Changing a minibinder against a transcriptional regulator

The target is a transcriptional regulator, possibly just one of its domains.

Target sequence: MKSKYKDKLVGIYAPGSYDHTSVLGQTQEFSKWFWENHKDVDLISNKLGISIKKLNRILTLEQLPDEKLLKEMIELCR

Starting binder sequence: MKEIERKFKRVKELFEEVAILAAQGASVPRQQKVRSKILDVLMQIQTLLKKEPNADEARYTKKDSMMRLAKVNLGLHILDAYLKRHQ

All structures and effects on binding described here are computed, and none has been checked by experiment.

1. The first candidate changes glutamine 46 to methionine in helix 2 of the binder. The starting design, our initial reference, cannot be placed reliably on the target, so Gln46 has no known partners. The change is predicted to be damaging and is dropped. Placement remains uncertain, leaving no contacts to explain why.

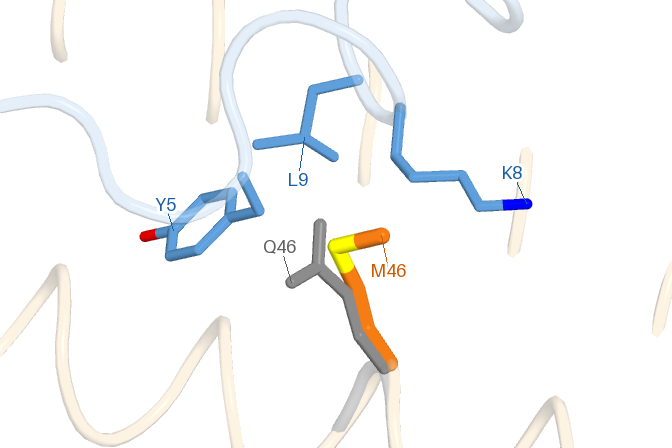
Glutamine 46 (gray) to methionine (orange), with target Tyr5, Lys8 and Leu9 in blue. Only one of the repeated predictions is pictured each time, with dashes for its possible hydrogen bonds; the discussion ignores those that don't recur across predictions.

2. Next comes asparagine 73 to threonine in binder helix 4, where the original contacts are equally unknown. This is also predicted to be damaging, and the reference stands. Threonine's branched side chain often suits helices poorly, but without a trustworthy complex that explanation is tentative.

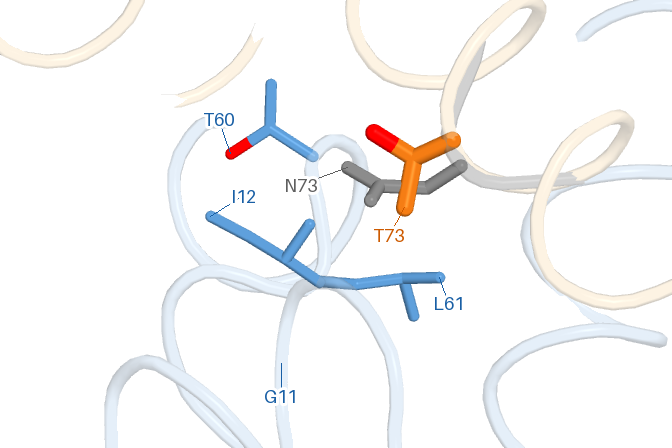
Asparagine 73 to threonine, with target Gly11, Ile12, Thr60 and Leu61.

3. This candidate changes lysine 71 to glutamine, again in helix 4 and without established partners. It is predicted to be advantageous and becomes the reference. The binder now takes a definite position, with Gln71 grazing target Tyr13 and Gln28. Such light contact suggests that removing the positive charge may matter more than anything glutamine adds.

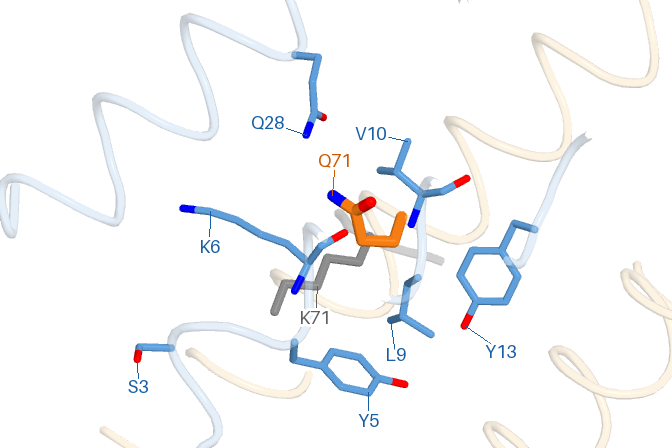
Lysine 71 to glutamine, with target residues including Tyr5, Leu9, Tyr13 and Gln28.

4. Lysine 63 to phenylalanine replaces a helix 4 residue that rests against target Trp35 and hydrogen bonds to both its backbone and target His38. The change is predicted to be severely damaging and is discarded. The binder loses its defined position, plausibly because phenylalanine's ring cannot supply those hydrogen bonds.

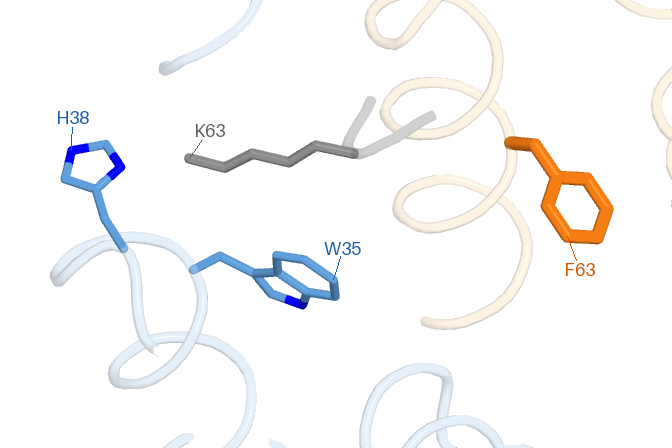
Lysine 63 to phenylalanine, with target Trp35 and His38.

5. Two helix 4 changes come together: alanine 70 to asparagine and glutamine 71 to glutamate. Ala70 touches target Thr60, while Gln71 skims target Tyr13 and Gln28. The pair is predicted to be highly advantageous, and both enter the reference. The binder shifts, and Asn70 hydrogen bonds to target Gln28 and the Leu59 backbone while nestling against Trp35, Thr60 and Leu61. Glu71 lies against target Tyr5 and Leu9, and binder Ala19 reaches target Tyr13. Asparagine's amide may help fix the helix in place, though neither change can be credited alone.

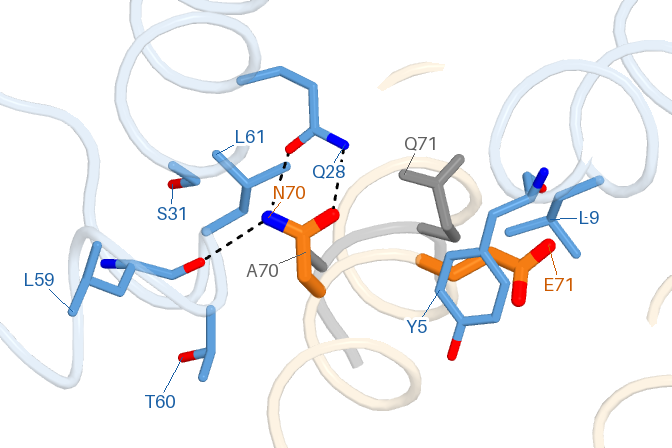
Alanine 70 to asparagine and glutamine 71 to glutamate, with target residues including Tyr5, Leu9, Gln28 and Leu59.

6. Farther along helix 4, leucine 74 to tryptophan is paired with isoleucine 78 to leucine. Leu74 sits against target Tyr18, Leu24 and Leu61, and Ile78 against target Ala14 and Tyr18. The combination is predicted to be strongly damaging, so neither is kept. No dependable complex emerges. Tryptophan may overfill the hydrophobic patch, but the change at 78 could also be responsible.

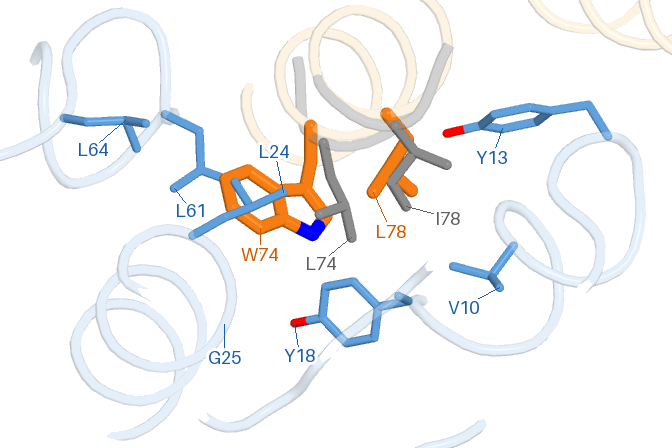
Leucine 74 to tryptophan and isoleucine 78 to leucine, with target residues including Tyr18, Leu24 and Leu61.

7. Arginine 85 to tyrosine alters the end of helix 4, where the arginine only brushes target Ser17. It is predicted to be very damaging and is set aside. The binder's placement becomes uncertain, which the loss of so faint a contact does not explain.

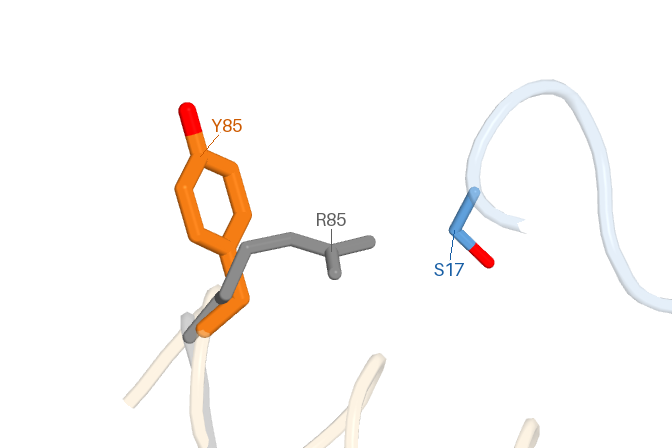
Arginine 85 to tyrosine, with target Ser17.

8. This candidate combines methionine 67 to phenylalanine with glycine 75 to leucine, both in helix 4. Met67 contacts target Tyr5 and Trp35, while Gly75 has no consistent partner. The pair is predicted to be tolerated, with no clear gain, so the reference stays. Phe67 retains only Trp35, and Leu75 meets target Tyr5, Lys6 and Leu9. As the binder moves, its Lys12, Phe15 and Glu16 reach target Tyr5, while its Ala19 and Ile78 leave target Tyr13 and Ala14, respectively. Gains and losses may roughly cancel.

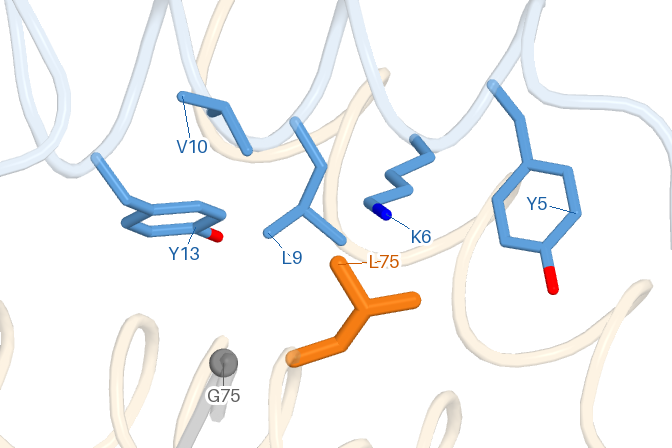
Glycine 75 to leucine, with target Tyr5, Lys6, Leu9, Val10 and Tyr13.

9. Asparagine 73 to phenylalanine accompanies isoleucine 78 to valine. Asn73 hydrogen bonds to the backbone of target Thr60 and touches Leu61, while Ile78 meets target Ala14 and Tyr18. Together they are predicted to be severely damaging and are dropped. The complex is no longer well defined. A lost hydrogen bond, reduced hydrophobic contact or both could account for this.

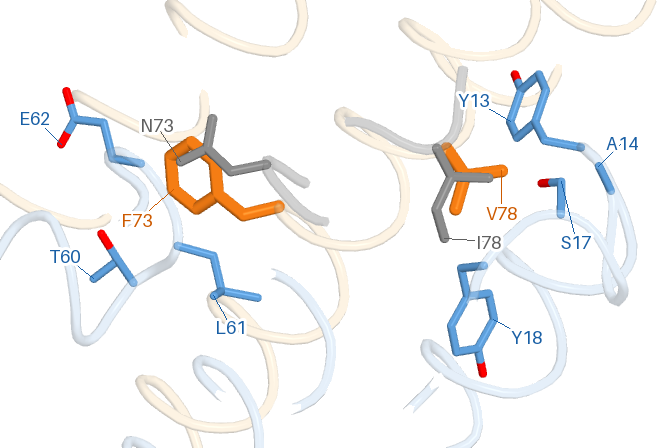
Asparagine 73 to phenylalanine and isoleucine 78 to valine, with target residues including Ala14, Tyr18, Thr60 and Leu61.

10. Isoleucine 78 to tryptophan changes only the residue lying against target Ala14 and Tyr18. This is predicted to be highly damaging, and Ile78 stays. The binder finds no reliable position, suggesting that this target loop cannot readily accommodate a bulky double ring.

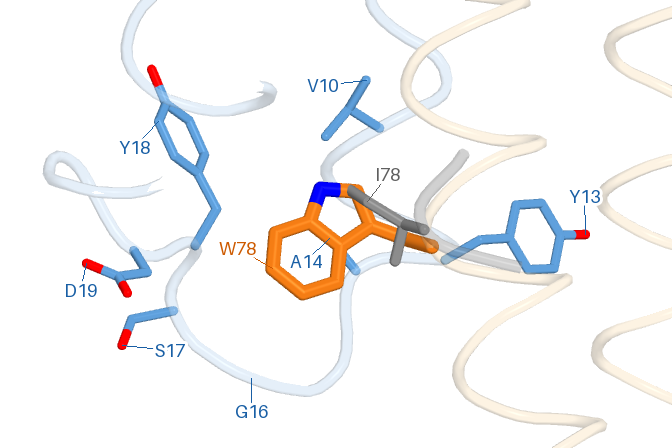
Isoleucine 78 to tryptophan, with target residues including Tyr13, Ala14, Ser17 and Tyr18.

11. Glutamate 71 to valine replaces the side chain resting on target Tyr5 and Leu9. The change is predicted to be strongly damaging and is not kept. No new contacts can be assigned with confidence. Although valine is hydrophobic like those partners, it may lack the reach or polarity needed here.

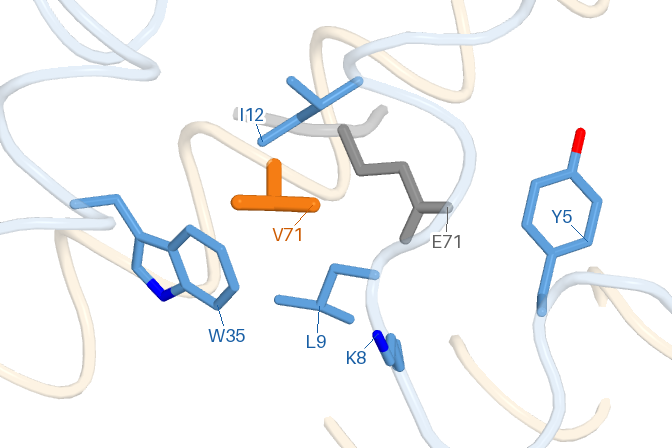
Glutamate 71 to valine, with target Tyr5, Lys8, Leu9, Ile12 and Trp35.

12. Glutamate 71 to leucine offers the same target pair, Tyr5 and Leu9, a longer hydrophobic side chain than valine. It too is predicted to be strongly damaging, and Glu71 remains. Placement is again unreliable. Since leucine suits helices well, lost polarity or charge is the likelier shared cause. Glutamate may complement the target's lysine-rich first helix, although no salt bridge is seen.

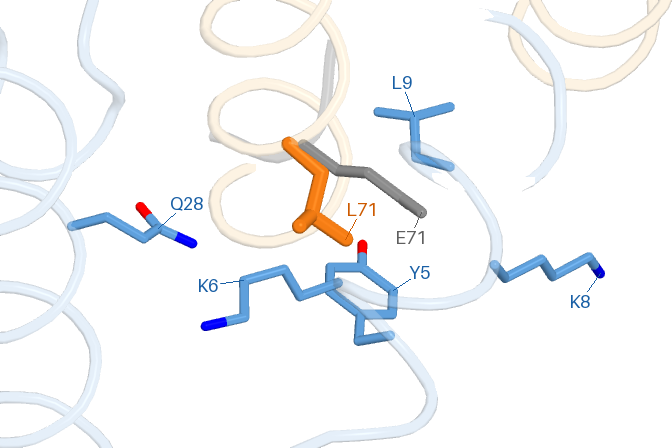
Glutamate 71 to leucine, with target Tyr5, Lys6, Lys8, Leu9 and Gln28.

13. Leucine 74 to isoleucine moves a branch in the side chain that contacts target Tyr18, Leu24 and Leu61. The swap is predicted to be severely damaging and is discarded. The binder has no settled position afterward. With size and hydrophobicity nearly unchanged, this patch appears sensitive to shape.

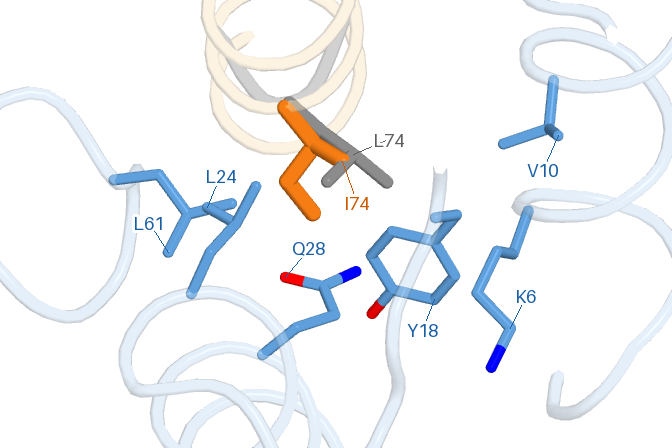
Leucine 74 to isoleucine, with target residues including Tyr18, Leu24 and Leu61.

14. Arginine 35 to alanine shortens a binder helix 2 residue that makes no lasting contact with the target. It is predicted to be advantageous and joins the reference. Ala35 has no regular partner either, but the binder shifts. Its Phe8 and Glu71 gain contact with target Ile12, and the Glu71 backbone hydrogen bonds to target Tyr13. Binder Ala19 leaves that tyrosine, and Ile78 leaves target Ala14. The benefit is presumably indirect, perhaps through reduced positive charge or altered helix packing.

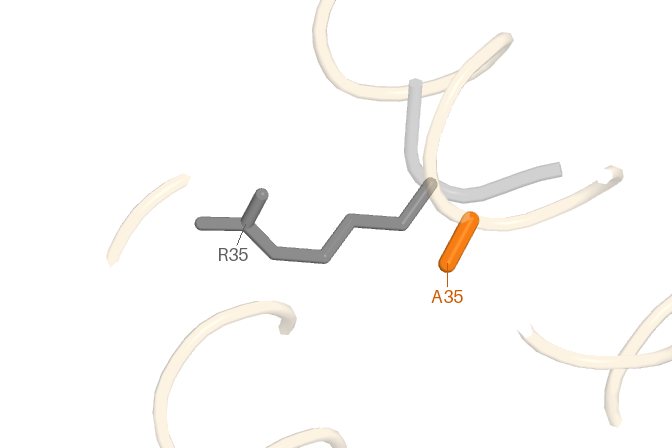
Arginine 35 to alanine, with no target residue close enough to be drawn.

15. Glycine 75 to serine adds a small polar side chain where the binder backbone now hydrogen bonds to target Tyr13. This is predicted to be very damaging, so glycine stays. In the shifted complex, Ser75 only grazes target Ile12. Binder Lys50 gains a salt bridge to target Glu62, but Glu71 loses its backbone bond to target Tyr13 and Ile78 parts from target Ser17. Disturbance around Tyr13 seems a likelier cause than size alone, since the larger leucine is tolerated in candidate 8, albeit with a second change and an earlier reference.

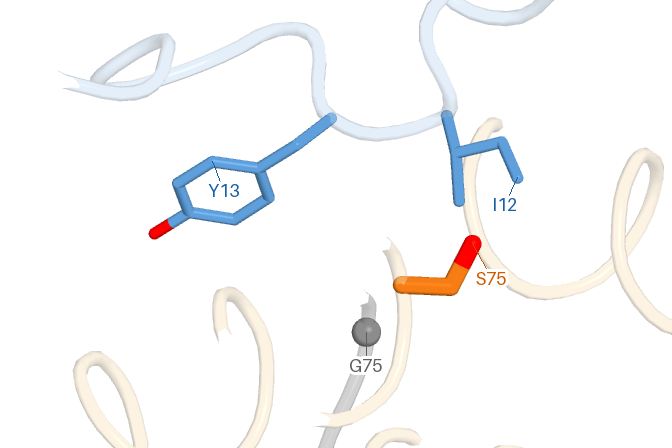
Glycine 75 to serine, with target Ile12 and Tyr13.

16. Methionine 67 to tyrosine comes with glutamate 71 to phenylalanine. Met67 contacts target Leu9 and Trp35. Glu71 lies against target Leu9, Ile12 and Tyr13, with its backbone bonded to that tyrosine. The pair is predicted to be highly damaging and is dropped. The binder moves, Tyr67 keeps only Trp35, Phe71 keeps only Tyr13, and binder Lys63 loses its bond to the target Trp35 backbone. This fits the other hydrophobic replacements at 71, though Tyr67 may contribute.

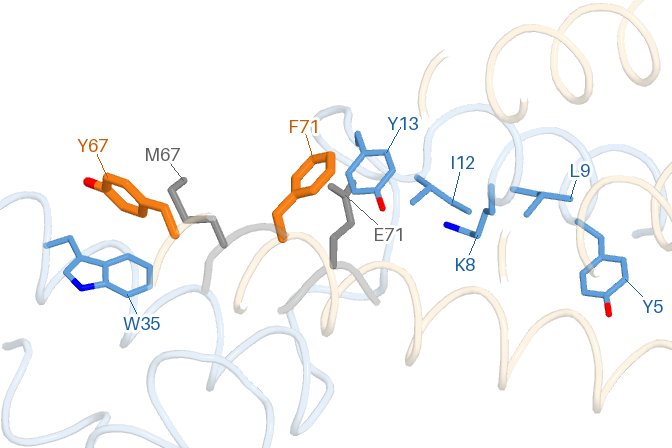
Methionine 67 to tyrosine and glutamate 71 to phenylalanine, with target residues including Leu9, Ile12, Tyr13 and Trp35.

The best design overall is candidate 14, carrying arginine 35 to alanine, alanine 70 to asparagine and lysine 71 to glutamate. It is predicted to be far better than the start, with a confidently modeled interface.

Final binder sequence: MKEIERKFKRVKELFEEVAILAAQGASVPRQQKVASKILDVLMQIQTLLKKEPNADEARYTKKDSMMRLNEVNLGLHILDAYLKRHQ

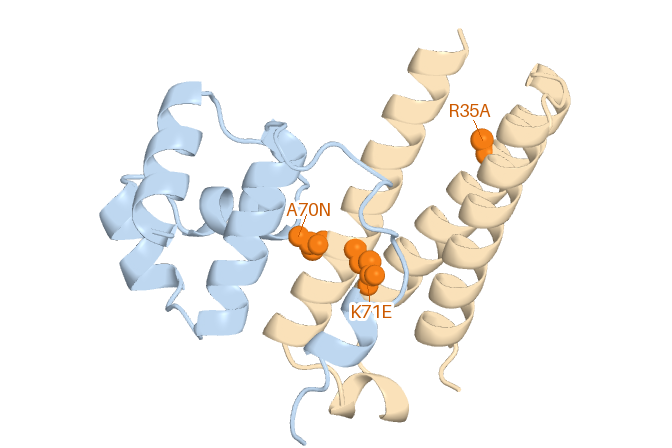
The final complex, with the target pale blue, the binder pale orange and side chains that differ from the start as orange spheres.

For this target, the predictions favor an interface carried by binder helix 4. Polar side chains supply hydrogen bonds: Lys63 to target Trp35 and His38, Asn70 to target Gln28 and Leu59, Asn73 to target Thr60, and His77 to target Leu61, mostly through the target's backbone. Medium-sized hydrophobic residues fill in around them, with Met67 on target Leu9 and Trp35, Leu74 among target Tyr13, Tyr18, Leu24 and Leu61, and Ile78 along the loop bearing those tyrosines. From helix 1, Phe8, Lys12 and Phe15 cover target Ile12 and Tyr13.

The predictions also favor glutamate at binder position 71 and glycine at 75, whose backbones engage target Tyr13, along with alanine at 35 and arginine at 85. They argue against lysine or hydrophobic residues at 71, phenylalanine at 63, serine at 75, tryptophan at 78, and even a modest reshaping of Leu74.